# Swapping side chains on a nanobody against a Runella response regulator

A phenylalanine sits in a helix near the end of the target chain, its greasy ring offering a binder something to pack against. The target is a LytR/AlgR family response regulator transcription factor from Runella, possibly just one domain of it, and the binder is a nanobody.

Target sequence: MNRFVSVFITEILYIRSDVNYCYVYLRDGRKFLIAKTLKEYNDQLDAFLFARIHKSYLVNLSAIESCNYAGYEIRLYNGICLPIARRKRKVFFQQYTQAFALLPRLAS

Starting nanobody: QVQLVESGGGLVQVGGSLRLSCVVSGSVSRLIYVGWYRQAPGKRREMVADIMLGRYIYYAGSVKGRFTISRDNAKKTSYLQMNNVKPEDTGVYYCRLLLGTSYWGQGTQVTVSS

Predicted complex (target, then binder):
């Protein structure tokens, strides 16, 4: 548990990078500014729910309502739209379409 | 291929209890992610609770302490136990399975009356 901010992984909706800080957006609408890089979060959050869709965004895969492949964006179930980086589009769509189907090793 | 069927909805009195079931059929060996969502008339579908890997559980603030999500991999079934229901719990309840993509059921109506 983070001593400064008590946030469970299941509460996180997405994380946005802002230079040397990250905004952590929660499913209940709260947000926190934390002095961590997006890389540090990506390294700490096991790859079972989160995908790096953009240099500035790490997203909870279960929160995705739809993907606009042609428009390089995703829509979350709370109505927010986040961009998919051109470099990451193919890897993200592969990860999203294979999400949880490839987790038998983690679930056993 | 994969189908989800919700059941157990109906009319329930304020303060009462109801247990919803989501039965998954098709080419699914286990329920890794299951989410329960609800939609009231004229509102967006909202997440109520979800469970992943049998241990990562989240409840929306409006239902925390009153609802319990669970799953039974042997029966390919998820349950949503609704206790101490309130009028704002009225709506159509959907289950959602993540298995490479989202699968949704057709929904079950819950109506809370005073």
């Amino acid at each position: 548990m983070n001593r400064f901010v008590s946030v469970f992984i299941t509460e996180i909706l997405y994380i946005r990078s802002d230079v040397n800080y990250c905004y952590v957006y929660l499913r209940d609408g709260r947000k926190f500014l934390i002095a961590k890089t997006l890389k540090e979060y990506n390294d700490q959050l096991d790859a079972f729910l989160f995908a790096r869709i953009h240099k500035s965004y790490l997203v909870n895969l279960s929160a995705i309502e739809s993907c606009n492949y042609a428009g390089y964006e995703i829509r979350l179930y709370n109505g927010i739209c986040l961009p998919i980086a051109r470099r990451k589009r193919k890897v993200f769509f592969q990860q999203y379409t294979q999400a949880f189907a490839l987790l038998p090793r983690l679930a056993s | 291929q994969v189908q989800l069927v919700e059941s157990g909805g109906g009319l329930v009195q304020v303060g009462g209890s109801l247990r919803l079931s989501c039965v998954v059929s098709g080419s699914v060996s286990r329920l890794i992610y299951v989410g329960w969502y609800r939609q009231a008339p004229g509102k967006r579908r909202e997440m109520v609770a979800d469970i992943m890997l049998g241990r990562y559980i989240y409840y929306a603030g409006s239902v925390k302490g009153r609802f319990t999500i669970s799953r039974d991999n042997a029966k390919k079934t998820s349950y949503l136990q609704m206790n101490n229901v309130k009028p704002e719990d009225t709506g159509v309840y959907y289950c959602r399975l993540l298995l490479g993509t989202s699968y949704w059921g057709q929904g079950t109506q819950v109506t809370v009356s005073s």

Every structure and outcome here comes from prediction, and none from measurement. Residues are numbered sequentially along each chain, not by an antibody scheme, and the nanobody's three binding loops are CDR1, CDR2 and CDR3.

That phenylalanine is the target's Phe100, initially surrounded by the binder's Ile32, Tyr33, Met52 and Leu98. Each round makes one or more swaps in the nanobody and compares the result with the parent, the best design so far.

1. What does Asp50Trp + Tyr58Phe + Leu98Ile do? It ranks far lower, and no reliable binding pose emerges. In the parent, CDR2's Asp50 forms a salt bridge with the target's Arg27, nearby Tyr58 rests on target Thr10, Glu11 and Arg27, and CDR3's Leu98 lies against Phe100. Trading an acid for a bulky ring could be costly, but the blame cannot be divided among three simultaneous swaps.

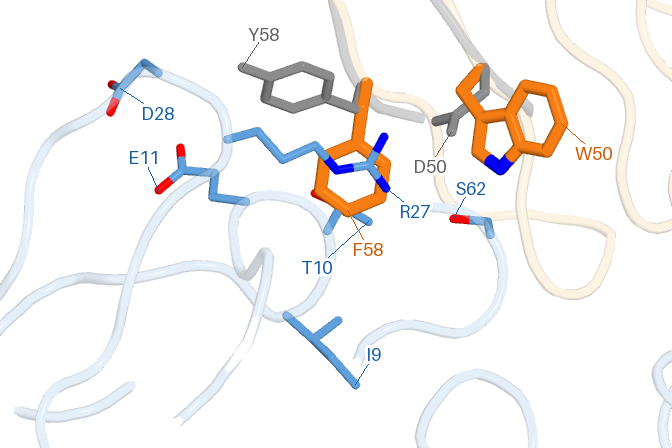
Tyr58Phe and Asp50Trp are laid onto the parent's pose near target Thr10, Glu11 and Arg27, with old side chains gray, new ones orange and target residues blue. These views use one predicted model apiece and draw its polar contacts as dashes; the discussion ignores those that don't recur across predictions.

2. How does Arg30Gly fare in CDR1? It ranks about level with the parent. The arginine only grazes the target's Ala107, and the glycine only grazes Leu103, while the binder's Leu53 picks up target Phe48. The long side chain seems to contribute little in this pose.

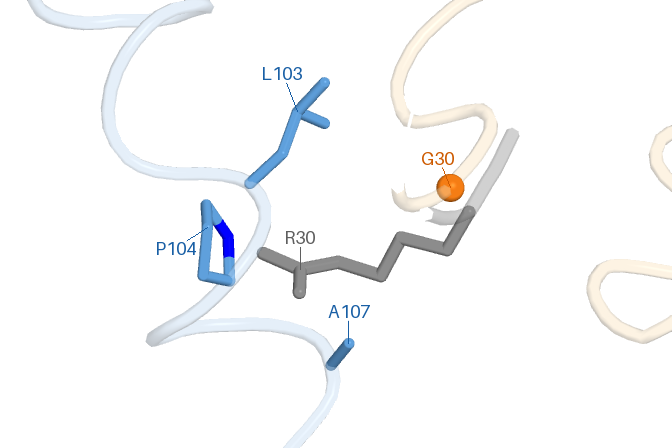
Arg30Gly is shown with target Leu103, Pro104 and Ala107.

3. What about Gly100His in CDR3? The ranking hardly moves. The glycine's backbone hydrogen bond to target Ala99 gives way to a faint touch on Tyr96, and the pose shifts. The binder's Arg55 and Tyr56 gain polar contacts with target Asp46, but Ile32 leaves Leu103, so gains and losses may cancel.

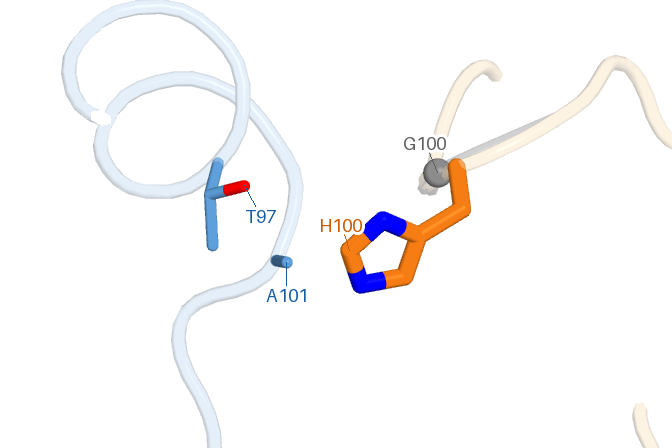
Gly100His appears near target Thr97 and Ala101, with the old binder laid onto the new pose.

4. What happens with Tyr58Asp? The design ranks far lower and has no dependable pose. The tyrosine spans the target's Thr10, Glu11 and Arg27. Aspartate is too short to cover that surface and would put a negative charge near Glu11, either of which might explain the drop.

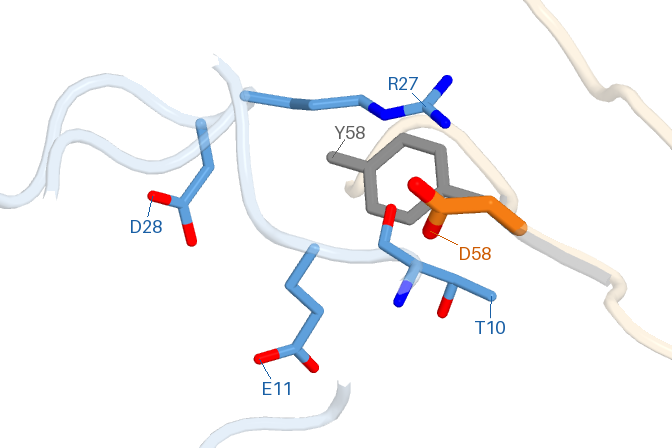
Tyr58Asp is laid onto the parent's pose beside target Thr10, Glu11 and Arg27.

5. How does Gly100Tyr compare? It ranks alongside the parent. The ring settles against target Leu102 in place of the backbone bond to Ala99. Again the pose shifts and the binder's Ile32 loses Leu103, suggesting that a large ring here merely trades one contact for another.

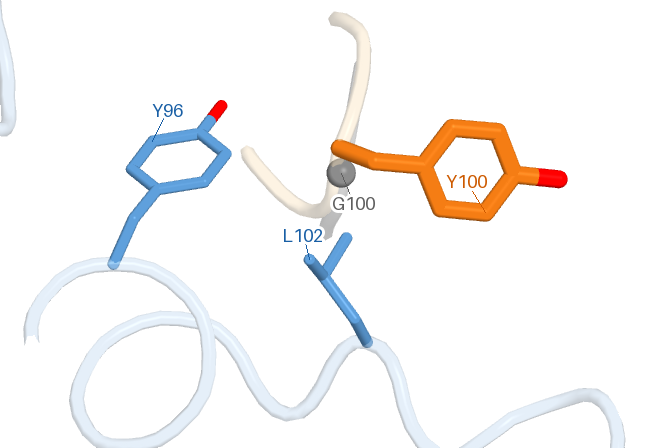
Gly100Tyr appears with target Tyr96 and Leu102, the old binder laid onto the new pose.

6. What comes of Arg96His in CDR3? It ranks lower, with its pose left uncertain. The arginine hydrogen-bonds to the backbone of the target's Ser62 and Ile64. Histidine is shorter and mostly uncharged, so it probably cannot reach those carbonyls as well.

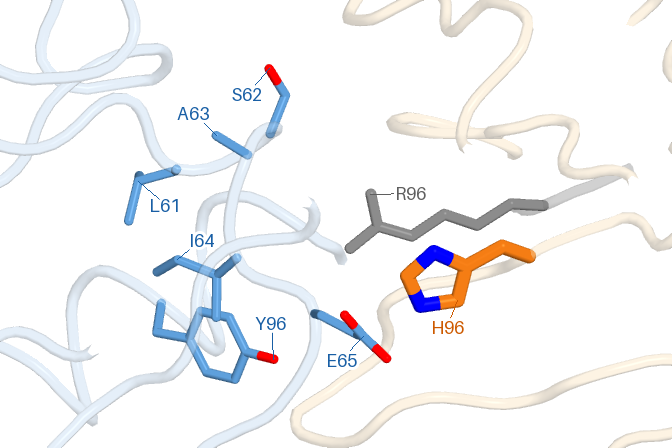
Arg96His is shown near target Ser62, Ile64 and Glu65.

7. And Tyr56Ile in CDR2? This one ranks lower and yields no trustworthy pose. The parent's tyrosine lies against target Ile9 and Thr10. Isoleucine keeps the greasiness but lacks the flat face and hydroxyl, so hydrophobicity alone appears insufficient.

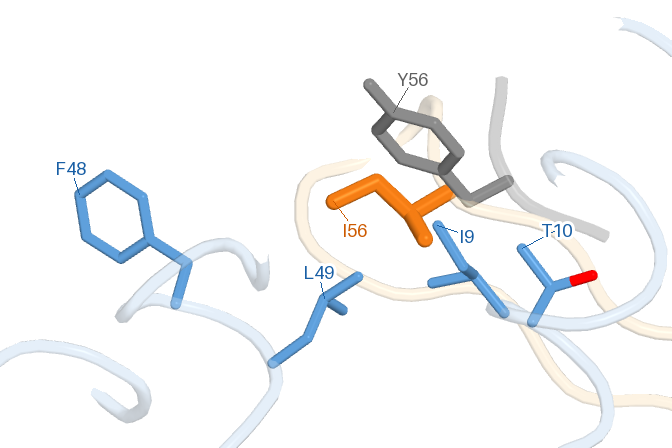
Tyr56Ile is shown with target Ile9, Thr10, Phe48 and Leu49.

8. Where does Tyr58Arg land? It ranks below the parent, again without a convincing pose. Arginine could in principle pair with the target's Glu11, but it would also approach Arg27. With both charges now tried, the likely lesson is that this patch prefers the neutral ring that covers both residues and Thr10.

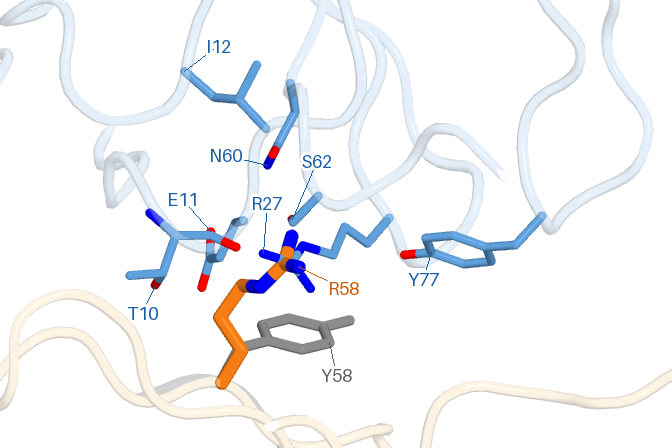
Tyr58Arg is laid onto the parent's pose near target Thr10, Glu11 and Arg27.

9. What does Gly100Pro bring? It ranks higher and becomes the parent. In place of glycine's bond to target Ala99, proline makes a backbone hydrogen bond to Tyr96 and nestles against Tyr96 and Phe100. Elsewhere, the binder's Ile57 gains a backbone bond to Thr10, its Arg96 loses the bond to Ser62, and its Arg44 no longer sits near the like-charged target Arg75. A compact ring that stiffens the loop may suit this aromatic patch better than histidine or tyrosine.

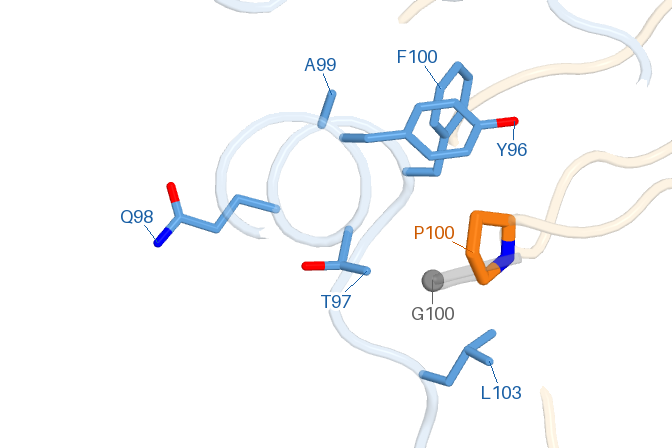
Gly100Pro is shown with target Tyr96, Ala99 and Phe100.

10. What is the effect of Met52Trp in CDR2? The design ranks higher, and the swap is carried forward. Methionine touches the target's Leu49 and Phe100. Tryptophan keeps both, adds Leu61, Ser62 and Ala99, and hydrogen-bonds to the backbone of Phe48. The binder's Tyr33 loses Phe100, but the indole seems to compensate by filling a largely greasy hollow and supplying a hydrogen-bond donor.

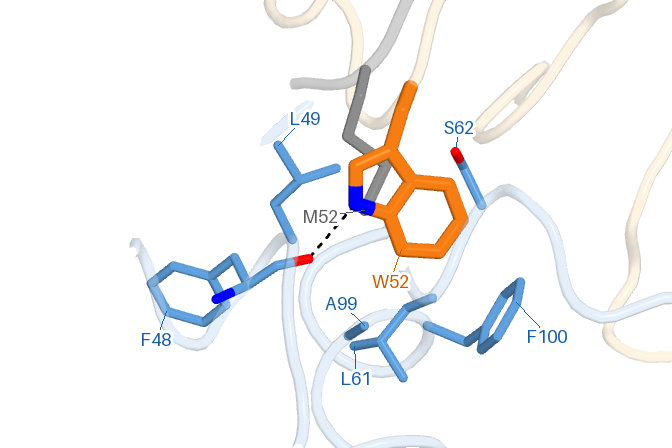
Met52Trp is shown among target Phe48, Leu49, Leu61, Ser62, Ala99 and Phe100.

11. How does Asp50Glu turn out? It ranks far lower. Glutamate, one carbon longer, keeps the salt bridge with target Arg27 and even adds a hydrogen bond to Ser62. The contacts do not explain the drop.

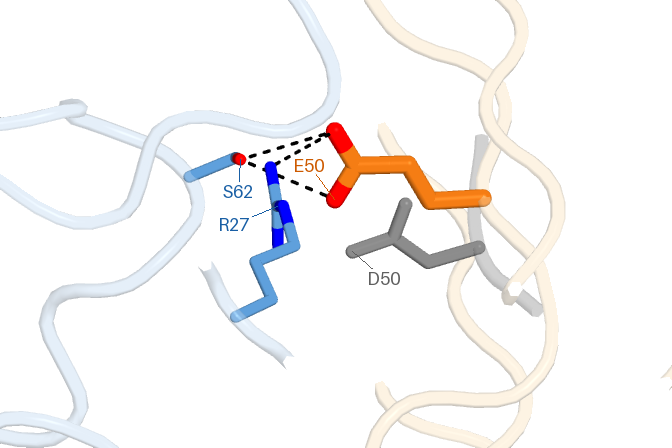
Asp50Glu is shown with target Arg27 and Ser62.

12. What follows from Tyr33Phe in CDR1? The rank is essentially unchanged, so tyrosine stays. Either ring leans on the target's Ser62, and the binder's Arg30 picks up Leu102. The hydroxyl looks dispensable in this parent.

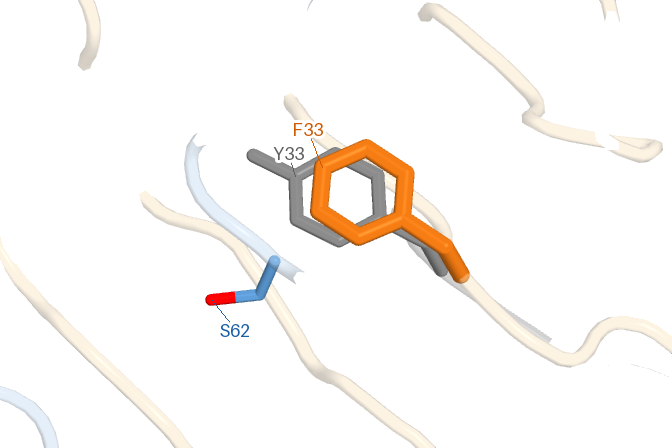
Tyr33Phe is shown beside target Ser62.

13. What about Ile32Pro, next door? It ranks higher and takes over as parent. Isoleucine touches target Phe100 and Leu103, while proline keeps only Phe100. The gains are among its neighbors: the binder's Ser29 forms a backbone-to-backbone hydrogen bond with Leu106, and Arg30 meets Ala101, though it also nears the positive Arg105. Proline may hold CDR1 in a shape that fits the target's tail.

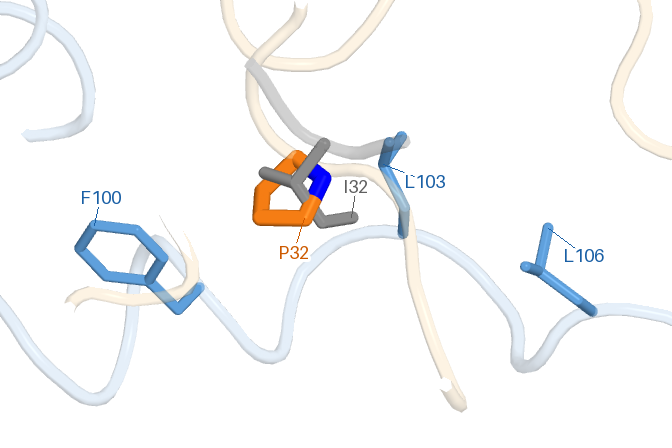
Ile32Pro is shown with target Phe100, Leu103 and Leu106.

14. What does Trp52Met do now? Going back to methionine ranks lower. It touches target Thr10, Leu49 and Ser62, but lacks tryptophan's bond to Phe48 and its packing on Leu61, Ala99 and Phe100. The binder's Ser29 and Arg30 also lose contacts along the target's tail. Both directions of this swap thus favor tryptophan.

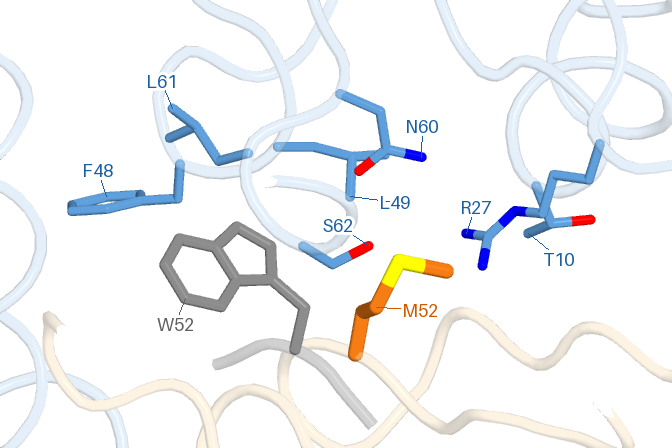
Trp52Met is shown with target Thr10, Phe48, Leu49, Leu61 and Ser62.

15. How does Tyr33Phe fare with Pro32 beside it? This time it ranks lower. The ring still meets target Ser62, but the binder's Arg30 gives up packing on Ala101 and Arg105 and settles on Leu103. The hydroxyl may matter indirectly, through the arrangement of the proline-containing loop.

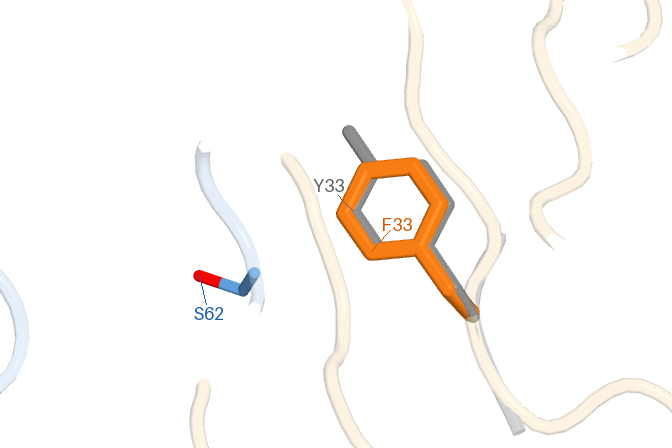
Tyr33Phe is shown next to target Ser62.

16. What does Ser29Glu change in CDR1? The design ranks about the same, and serine is kept. Glutamate preserves the backbone bond to target Leu106 and adds a salt bridge with Arg105, while the binder's Leu53 loses Ala99. A charge pair on a probably exposed tail may gain little over contact with water.

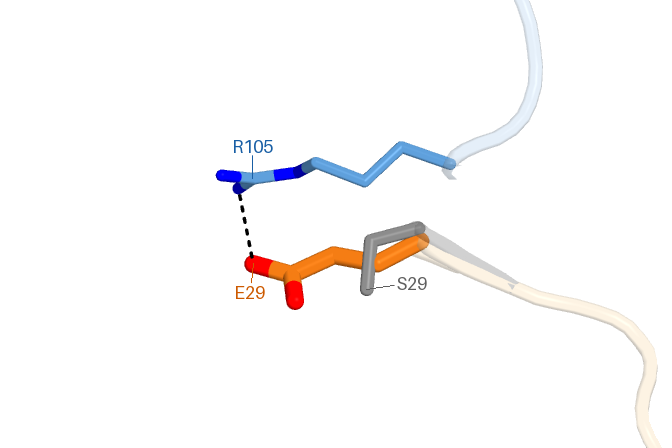
Ser29Glu is shown with target Arg105.

17. And Leu31Ser in the same loop? It ranks on a par with the parent, which stays. Leucine rests on target Leu106, whereas serine just brushes Leu103. The binder's Ser29 and Arg30 lose tail contacts, but its Pro32 gains Leu103 and its Ser102 bonds to the backbone of Glu65, perhaps offsetting the loss.

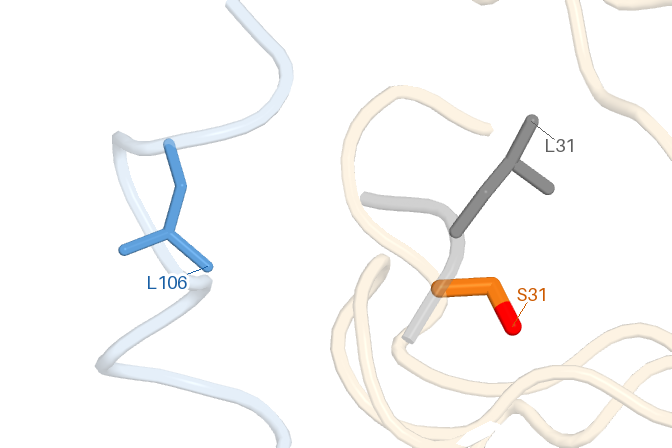
Leu31Ser is shown with target Leu106.

18. What does Asp50Glu + Arg96Lys + Leu98Lys do? The trio ranks higher and is kept. Glu50 retains the salt bridge to target Arg27 and adds a hydrogen bond to Ser62. Lys96 exchanges arginine's bond to the Ile64 backbone for a salt bridge with Glu65. Lys98 gives up leucine's packing on Phe100 and bonds to the backbone of Ser62 and Ile64, much as Arg96 originally did. Asp50Glu alone ranked far lower in round 11, so its effect seems to depend on the lysines, Pro32 or both. No single swap can take the credit.

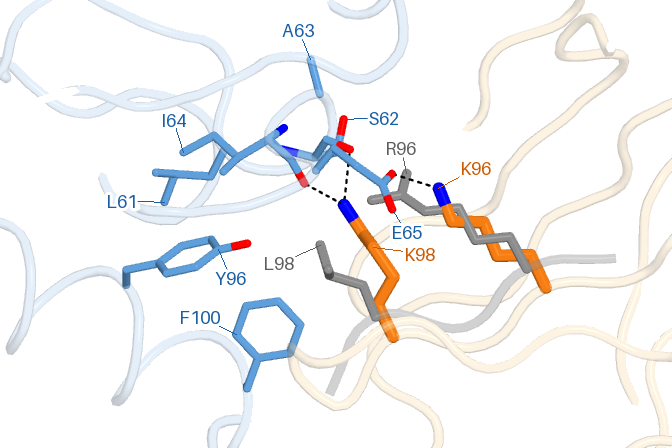
Leu98Lys and Arg96Lys are shown near target Ser62, Ile64, Glu65 and Phe100.

The best design overall is round 18's, carrying Ile32Pro + Asp50Glu + Met52Trp + Arg96Lys + Leu98Lys + Gly100Pro. It ranks far higher than the start, and its interface is predicted with confidence.

Final nanobody: QVQLVESGGGLVQVGGSLRLSCVVSGSVSRLPYVGWYRQAPGKRREMVAEIWLGRYIYYAGSVKGRFTISRDNAKKTSYLQMNNVKPEDTGVYYCKLKLPTSYWGQGTQVTVSS

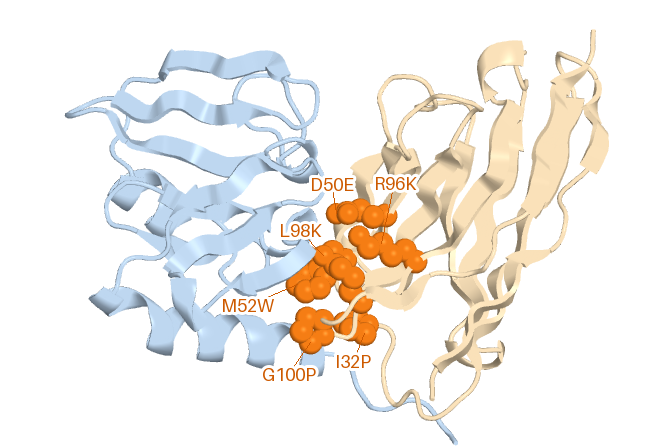
The final complex has the target in pale blue, the binder in pale orange and the side chains that differ from the start as orange spheres.

So what does this target want? Around its Phe100, the predictions favor rings: tryptophan at binder position 52, which also bonds to the Phe48 backbone, and prolines at 32 and 100. They favor tyrosines at binder positions 56 and 58, covering the target's Thr10 and its neighbors, and at 33 once Pro32 is present.

On the polar side, the models favor an acid at binder position 50 facing target Arg27, and long, positive side chains in CDR3 that reach Glu65 and the backbone of Ser62 and Ile64. Glutamate at 50 is supported only alongside Lys96 and Lys98 in the Pro32 design.

The predictions argue against either charge at binder position 58, isoleucine at 56, histidine at 96 and a return to methionine at 52. Swaps at 29, 30 and 31 made little difference, and neither did large rings at 100. An extra contact alone is no promise of tighter predicted binding, and a swap is worth retesting whenever its neighbors change.